# Single replacements in a minibinder against an Anaerovibrio universal stress protein

The target is a universal stress protein from Anaerovibrio, possibly a single domain of it.

Target sequence: MCKILVPVDGSEESEKAIEQAVRLAKLEPGKLIFMYVVNIQQAAISVHLCQEIIDSLTEEGNRILGEIKESLPEGLECETVLDVGIPYEKIVDYAKDNATDLIVMGSRGLSLVEGILMGSVSRNVLEQAPCSVLIAK

Starting binder: DEEELIVAFLALVLRILPRLRERAKERGAGSPVVAIIYDDDENGEITLTVILRFGGEFASYELDEADVRNPDRTIAELEEALDDLPDRVRRR

In silico complex, binder last:
Amino acid sequence: MCKILVPVDGSEESEKAIEQAVRLAKLEPGKLIFMYVVNIQQAAISVHLCQEIIDSLTEEGNRILGEIKESLPEGLECETVLDVGIPYEKIVDYAKDNATDLIVMGSRGLSLVEGILMGSVSRNVLEQAPCSVLIAK
Amino acid sequence: DEEELIVAFLALVLRILPRLRERAKERGAGSPVVAIIYDDDENGEITLTVILRFGGEFASYELDEADVRNPDRTIAELEEALDDLPDRVRRR
Repeated sequence: MCKILVPVDGSEESEKAIEQAVRLAKLEPGKLIFMYVVNIQQAAISVHLCQEIIDSLTEEGNRILGEIKESLPEGLECETVLDVGIPYEKIVDYAKDNATDLIVMGSRGLSLVEGILMGSVSRNVLEQAPCSVLIAK
Repeated sequence: DEEELIVAFLALVLRILPRLRERAKERGAGSPVVAIIYDDDENGEITLTVILRFGGEFASYELDEADVRNPDRTIAELEEALDDLPDRVRRR
């Protein structure tokens, strides 16, 4: 059984990642793990209301994860995970701690890796992941 | 059509991942696989790029529709290329 980690953030890029992960799960039955990371670097910029901002982003993350779970085709095994921290660190740590077989994620950004445009989160995940990474663009 | 082509690329990825991971481990390299599905606004071209990580360096291989239509050959070619990668990574 293949464990596929799918980091999500509600963006169109993450929706493309979800789409590819669902296709993969239909091809070879496995478990989809949708992960939302509340990015504390952005919350920390809002100095005096940091916890209220974290709570609000947590509610939004749980809403996004819930919508994904409700929208999945029946018969697909899935799990949702919400974490708080630096996105690429939490993604890599989860993959290590849970023996993830594949990370499927979207990417938007202006950084190049081997001539391919990537965002900073996906670039850092690709550099540090303990498993293969599929980038859906 | 495009859906069938995308599914064929993904099926190839599923066949490639465990074989390349085993070969990369034996050669002391990491093996992230990157599939980049590029939708050109004008033509909608689809490309699969396989990227392997080696001690902080990357090596990439672009696959096209002909490669996906010949999966056994493509896998053999990638395994051959992987066998050479430690030498190229050390020199770069």

All structures and binding effects described here are computed predictions, not measurements.

## Round 1: I37E

The I37E replacement underperforms the starting design, the initial reference, in silico. On the binder's first strand, I37 only grazes target Q20, I135 and K137, whereas E37 packs against K137 and forms a salt bridge with it. The new charge pair may not repay the loss of a hydrophobic side chain beside target I135. I37 is retained.

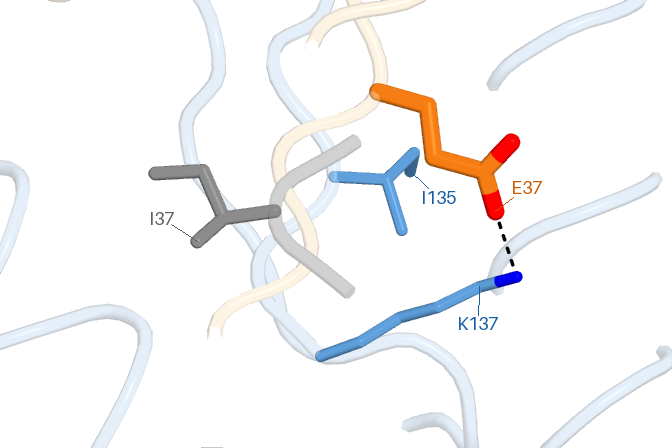
I37E near target I135 and K137, with the old binder overlaid on the new pose (old side chain gray, new orange, target residues blue). Dashes in these pictures mark polar contacts in a single prediction; only those that persist from model to model count as bonds in the text.

## Round 2: V7L

V7L outperforms the reference in silico. V7, in the binder's first helix, contacts target L27, while the longer leucine reaches both L27 and R23. Elsewhere, binder R53 gains a hydrogen bond to the backbone of target E127. Leucine probably covers more of the nonpolar surface formed by L27 and the aliphatic stem of R23. This variant becomes the reference.

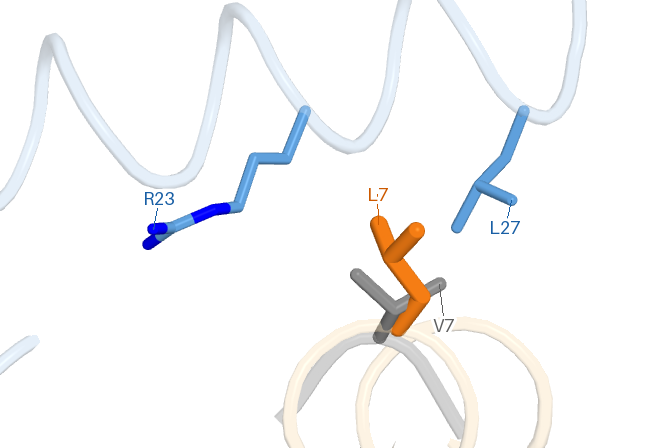
V7L with target R23 and L27.

## Round 3: Y38F

With Y38F, predicted performance is essentially unchanged. Both residues, on the binder's first strand, rest against target Q20 and make backbone hydrogen bonds with I135 and K137. The tyrosine hydroxyl therefore appears dispensable, but its removal brings no advantage and Y38 stays.

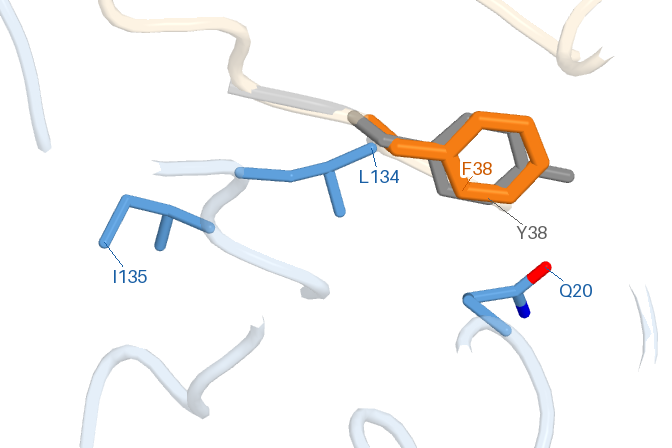
Y38F with target Q20, L134 and I135.

## Round 4: I36L

In silico, I36L underperforms the reference. This first-strand position keeps its backbone hydrogen bonds with target V133 and I135 but no longer packs against L134. Binder T49 also loses target I116, and binder F58 loses V113 and E114. The beta-branched shape of isoleucine, well suited to strands, may matter more here than hydrophobicity alone, and I36 is kept.

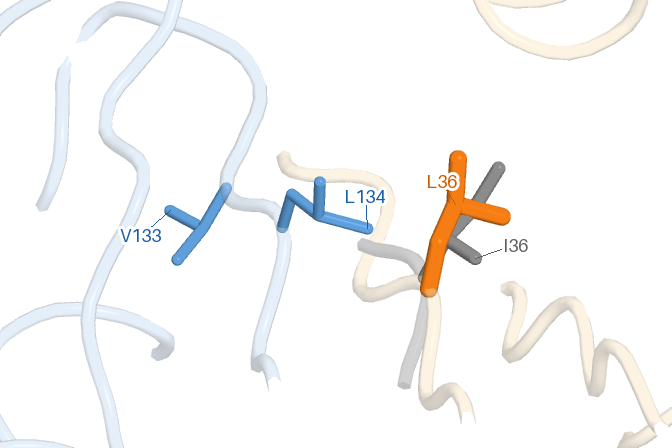
I36L with target V133 and L134.

## Round 5: I36M

I36M underperforms the reference in the predictions. Methionine preserves the backbone pairing with target I135 but gives up both the hydrogen bonding to V133 and the packing on L134. As with leucine, a side chain without beta branching seems to support the paired strands less well. The replacement is dropped.

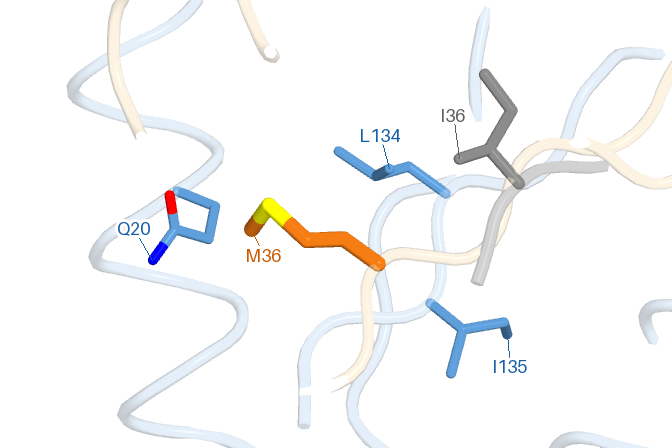
I36M near target Q20, L134 and I135, with the old binder overlaid on the new pose.

## Round 6: A11V

A11V underperforms in silico by a wide margin. Alanine and valine at this first-helix position both make only marginal contact with target L27. Binder L14 gains a contact with target E28, while binder L7 loses R23. Valine is a poor helix former and may disturb its neighbors, but these small contact changes do not explain the size of the drop. A11 remains.

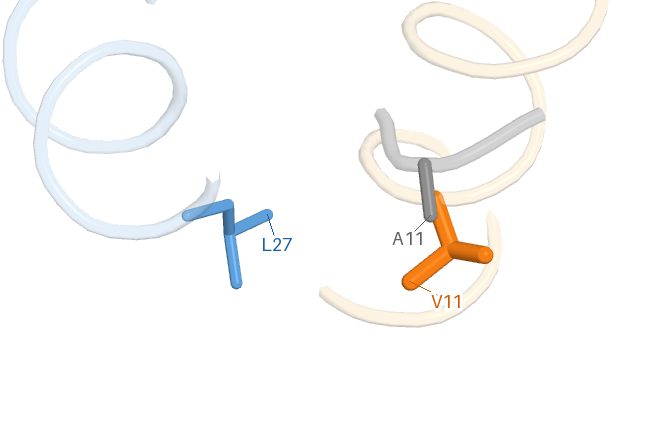
A11V with target L27.

## Round 7: Y38M

The Y38M variant performs on a par with the reference in silico. Methionine reproduces the packing on target Q20 and the backbone hydrogen bonds with I135 and K137. Together with Y38F, this suggests that the position contributes through its backbone and general bulk, with no need for a ring. The reference is unchanged.

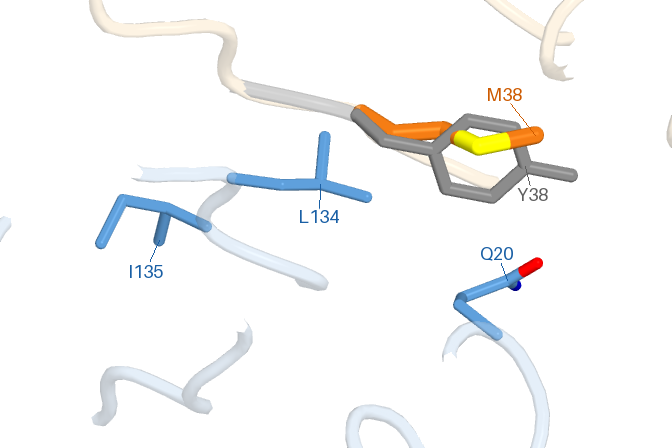
Y38M with target Q20, L134 and I135.

## Round 8: I37W

I37W substantially underperforms in silico. In the current reference, binder I37 packs against target I116, I135 and K137. Tryptophan loses I116 and only brushes the other two, and binder L7 loses its contact with target L27. The rigid indole is probably too large for this site, and it is not adopted.

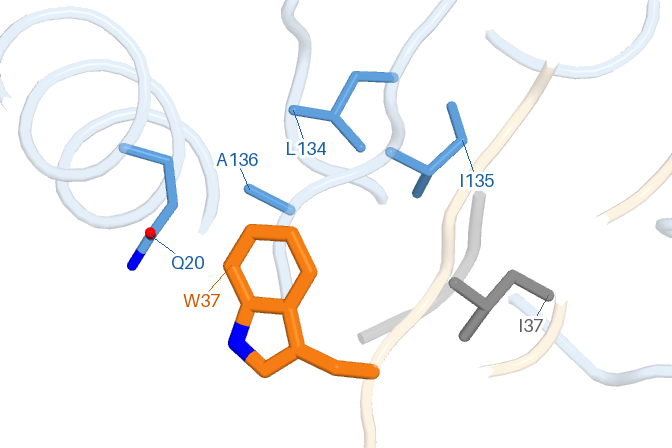
I37W near target Q20, L134, I135 and A136, with the old binder overlaid on the new pose.

## Round 9: V33Y

The reference outperforms V33Y in silico. V33, on the binder's first strand, has slight contact with target L126 and A129, whereas tyrosine packs on E127 and hydrogen bonds to its backbone. However, binder T49 separates from target I116, and binder F58 from V113 and E114. The local gain seems to come at the expense of packing on the neighboring strands, and V33 is retained.

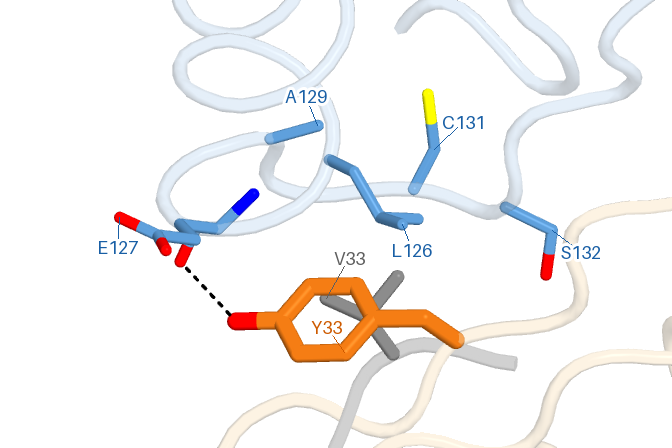
V33Y with target L126, E127, A129, C131 and S132.

## Round 10: L17K

In silico, L17K underperforms the reference severely. L17, in the binder's first helix, packs against target L102 and S132. Lysine keeps S132 but leaves L102 and hydrogen bonds to the backbone of L126 and A129.

The pose also shifts: binder E3, L7 and L10 all lose target R23, including the E3 salt bridge, while binder E3 and I6 move onto L27 and binder F9 onto L24. A charge appears to suit this hydrophobic patch poorly enough to displace the helix. Lysine is not carried forward.

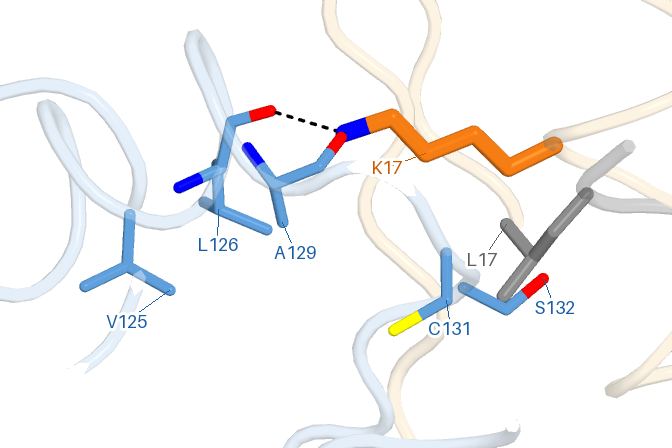
L17K near target V125, L126, A129, C131 and S132, with the old binder overlaid on the new pose.

## Round 11: I37A

Replacing I37 with alanine gives a design that underperforms in silico. A37 contacts target L112 and I135 but lacks the packing on I116 and K137. Binder V33 gains target S132, and binder F58 loses V113. Taken with the glutamate and tryptophan results, this points to a preference for a medium-sized hydrophobic side chain, and isoleucine stays.

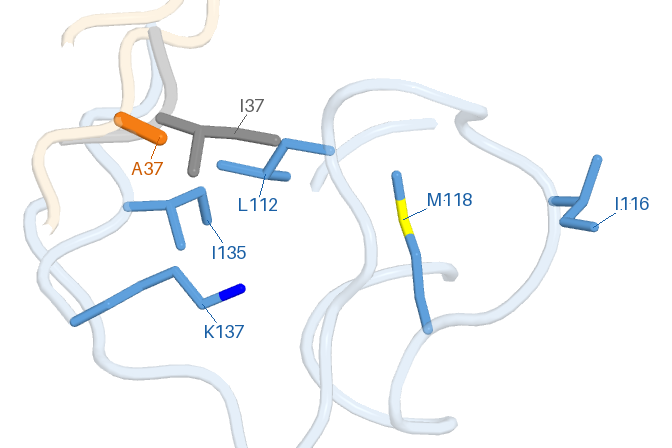
I37A with target L112, I116, M118, I135 and K137.

## Round 12: P18R

The P18R variant outperforms the reference in silico. P18, in the binder's first helix, has no consistent target contact, whereas arginine forms a salt bridge with target E28. Binder F58 loses its contact with target V113. The benefit may come from the charge pair, from removing a helix-disrupting proline, or both. The design carrying V7L and P18R becomes the reference.

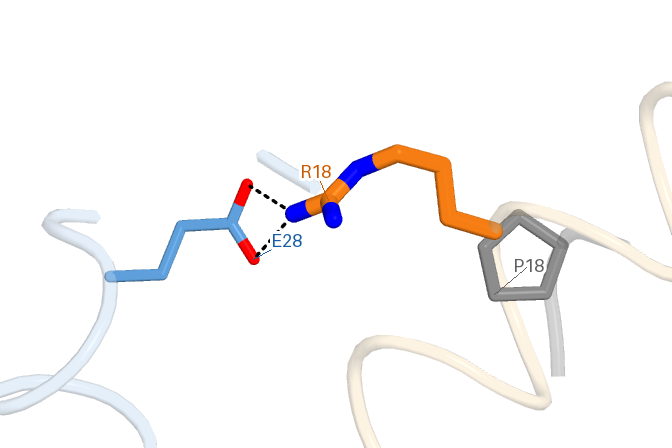
P18R with target E28.

## Round 13: L17F

L17F outperforms the updated reference in silico. Leucine here contacts only target L102, while phenylalanine spans L102, S132 and L134. Binder L10 also gains a contact with target Q20. In contrast to lysine, the aromatic ring probably fills the space over the target's strands while keeping it nonpolar. L17F joins the reference.

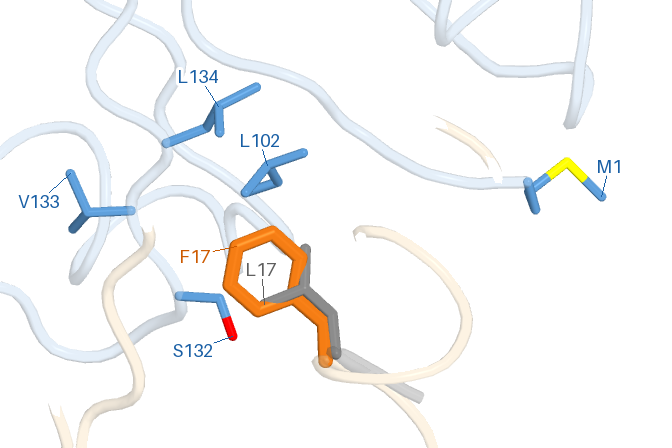
L17F with target M1, L102, S132, V133 and L134.

## Round 14: K25A

K25A makes no appreciable difference in silico. Neither lysine nor alanine at this position in the binder's first helix contacts the target consistently, which likely explains the result. K25 is kept.

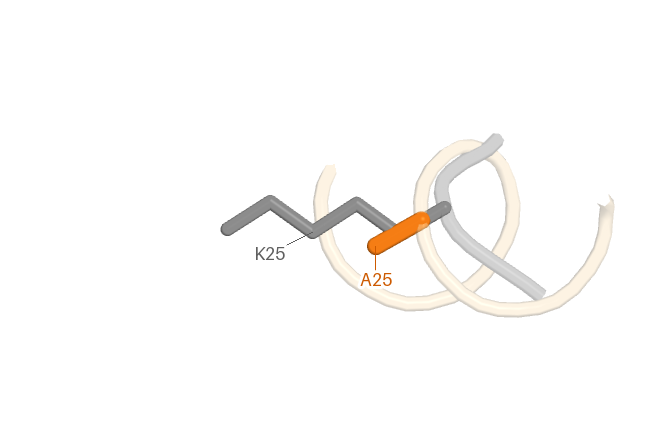
K25A, with no target residue close enough to be drawn.

## Round 15: A11D

Predicted performance with A11D roughly matches the reference. Like alanine, aspartate only grazes target L27, although binder F58 loses its contact with target L126. Tolerance of a charge suggests that position 11 is peripheral, and that the valine penalty reflects something other than added size alone. A11 stays.

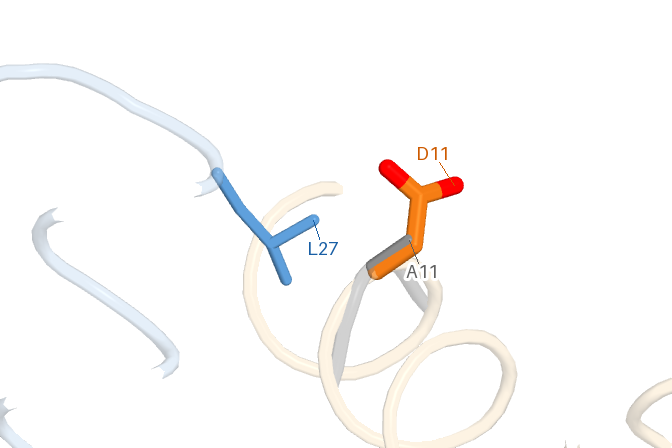
A11D with target L27.

## Round 16: E77D

E77D neither outperforms nor underperforms the reference in silico. The replacement shortens an acidic side chain in the binder's third helix, and neither residue makes a persistent target contact. It is not adopted.

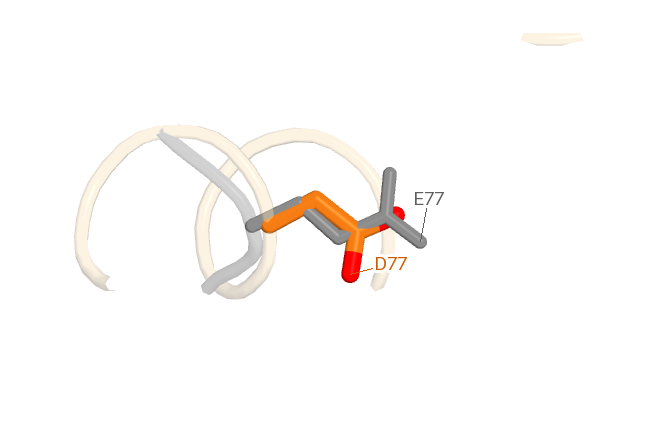
E77D, with no target residue close enough to be drawn.

## Final design and target preferences

The best design combines V7L, L17F and P18R. It far outperforms the starting binder in silico, and its interface is predicted with confidence.

Final binder: DEEELILAFLALVLRIFRRLRERAKERGAGSPVVAIIYDDDENGEITLTVILRFGGEFASYELDEADVRNPDRTIAELEEALDDLPDRVRRR

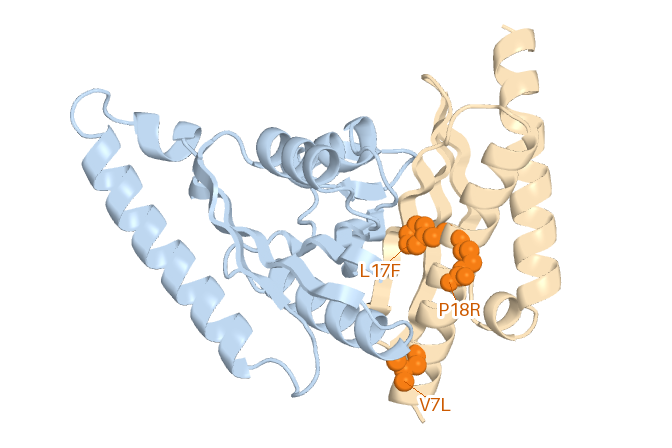
The final complex, with the target in pale blue, the binder in pale orange and the side chains that differ from the start as orange spheres.

The predictions favor a binder helix with a hydrophobic face and complementary charges on either side. Binder I6, L7, L10 and L14 together cover target Q20, R23, L24 and L27, with leucine preferred over valine at position 7. An aromatic residue at 17 suits target L102, S132 and L134. Binder E3 and R18 pair with target R23 and E28, respectively.

The models also favor a strand, binder residues 34 to 38, whose backbone pairs with target V133, I135 and K137. Isoleucine is the best residue tested at both 36, against target L134, and 37, against target I116, I135 and K137. Position 38 accepts tyrosine, phenylalanine or methionine. On the neighboring strands, binder T49, R53, F58 and S60 engage target V113, E114, I116, L126 and E127.

The predictions disfavor lysine at binder position 17, valine at 11, tyrosine at 33, leucine or methionine at 36, and an acidic, very small or very bulky residue at 37. A new salt bridge or hydrogen bond does not by itself improve predicted binding, particularly when existing hydrophobic packing is lost.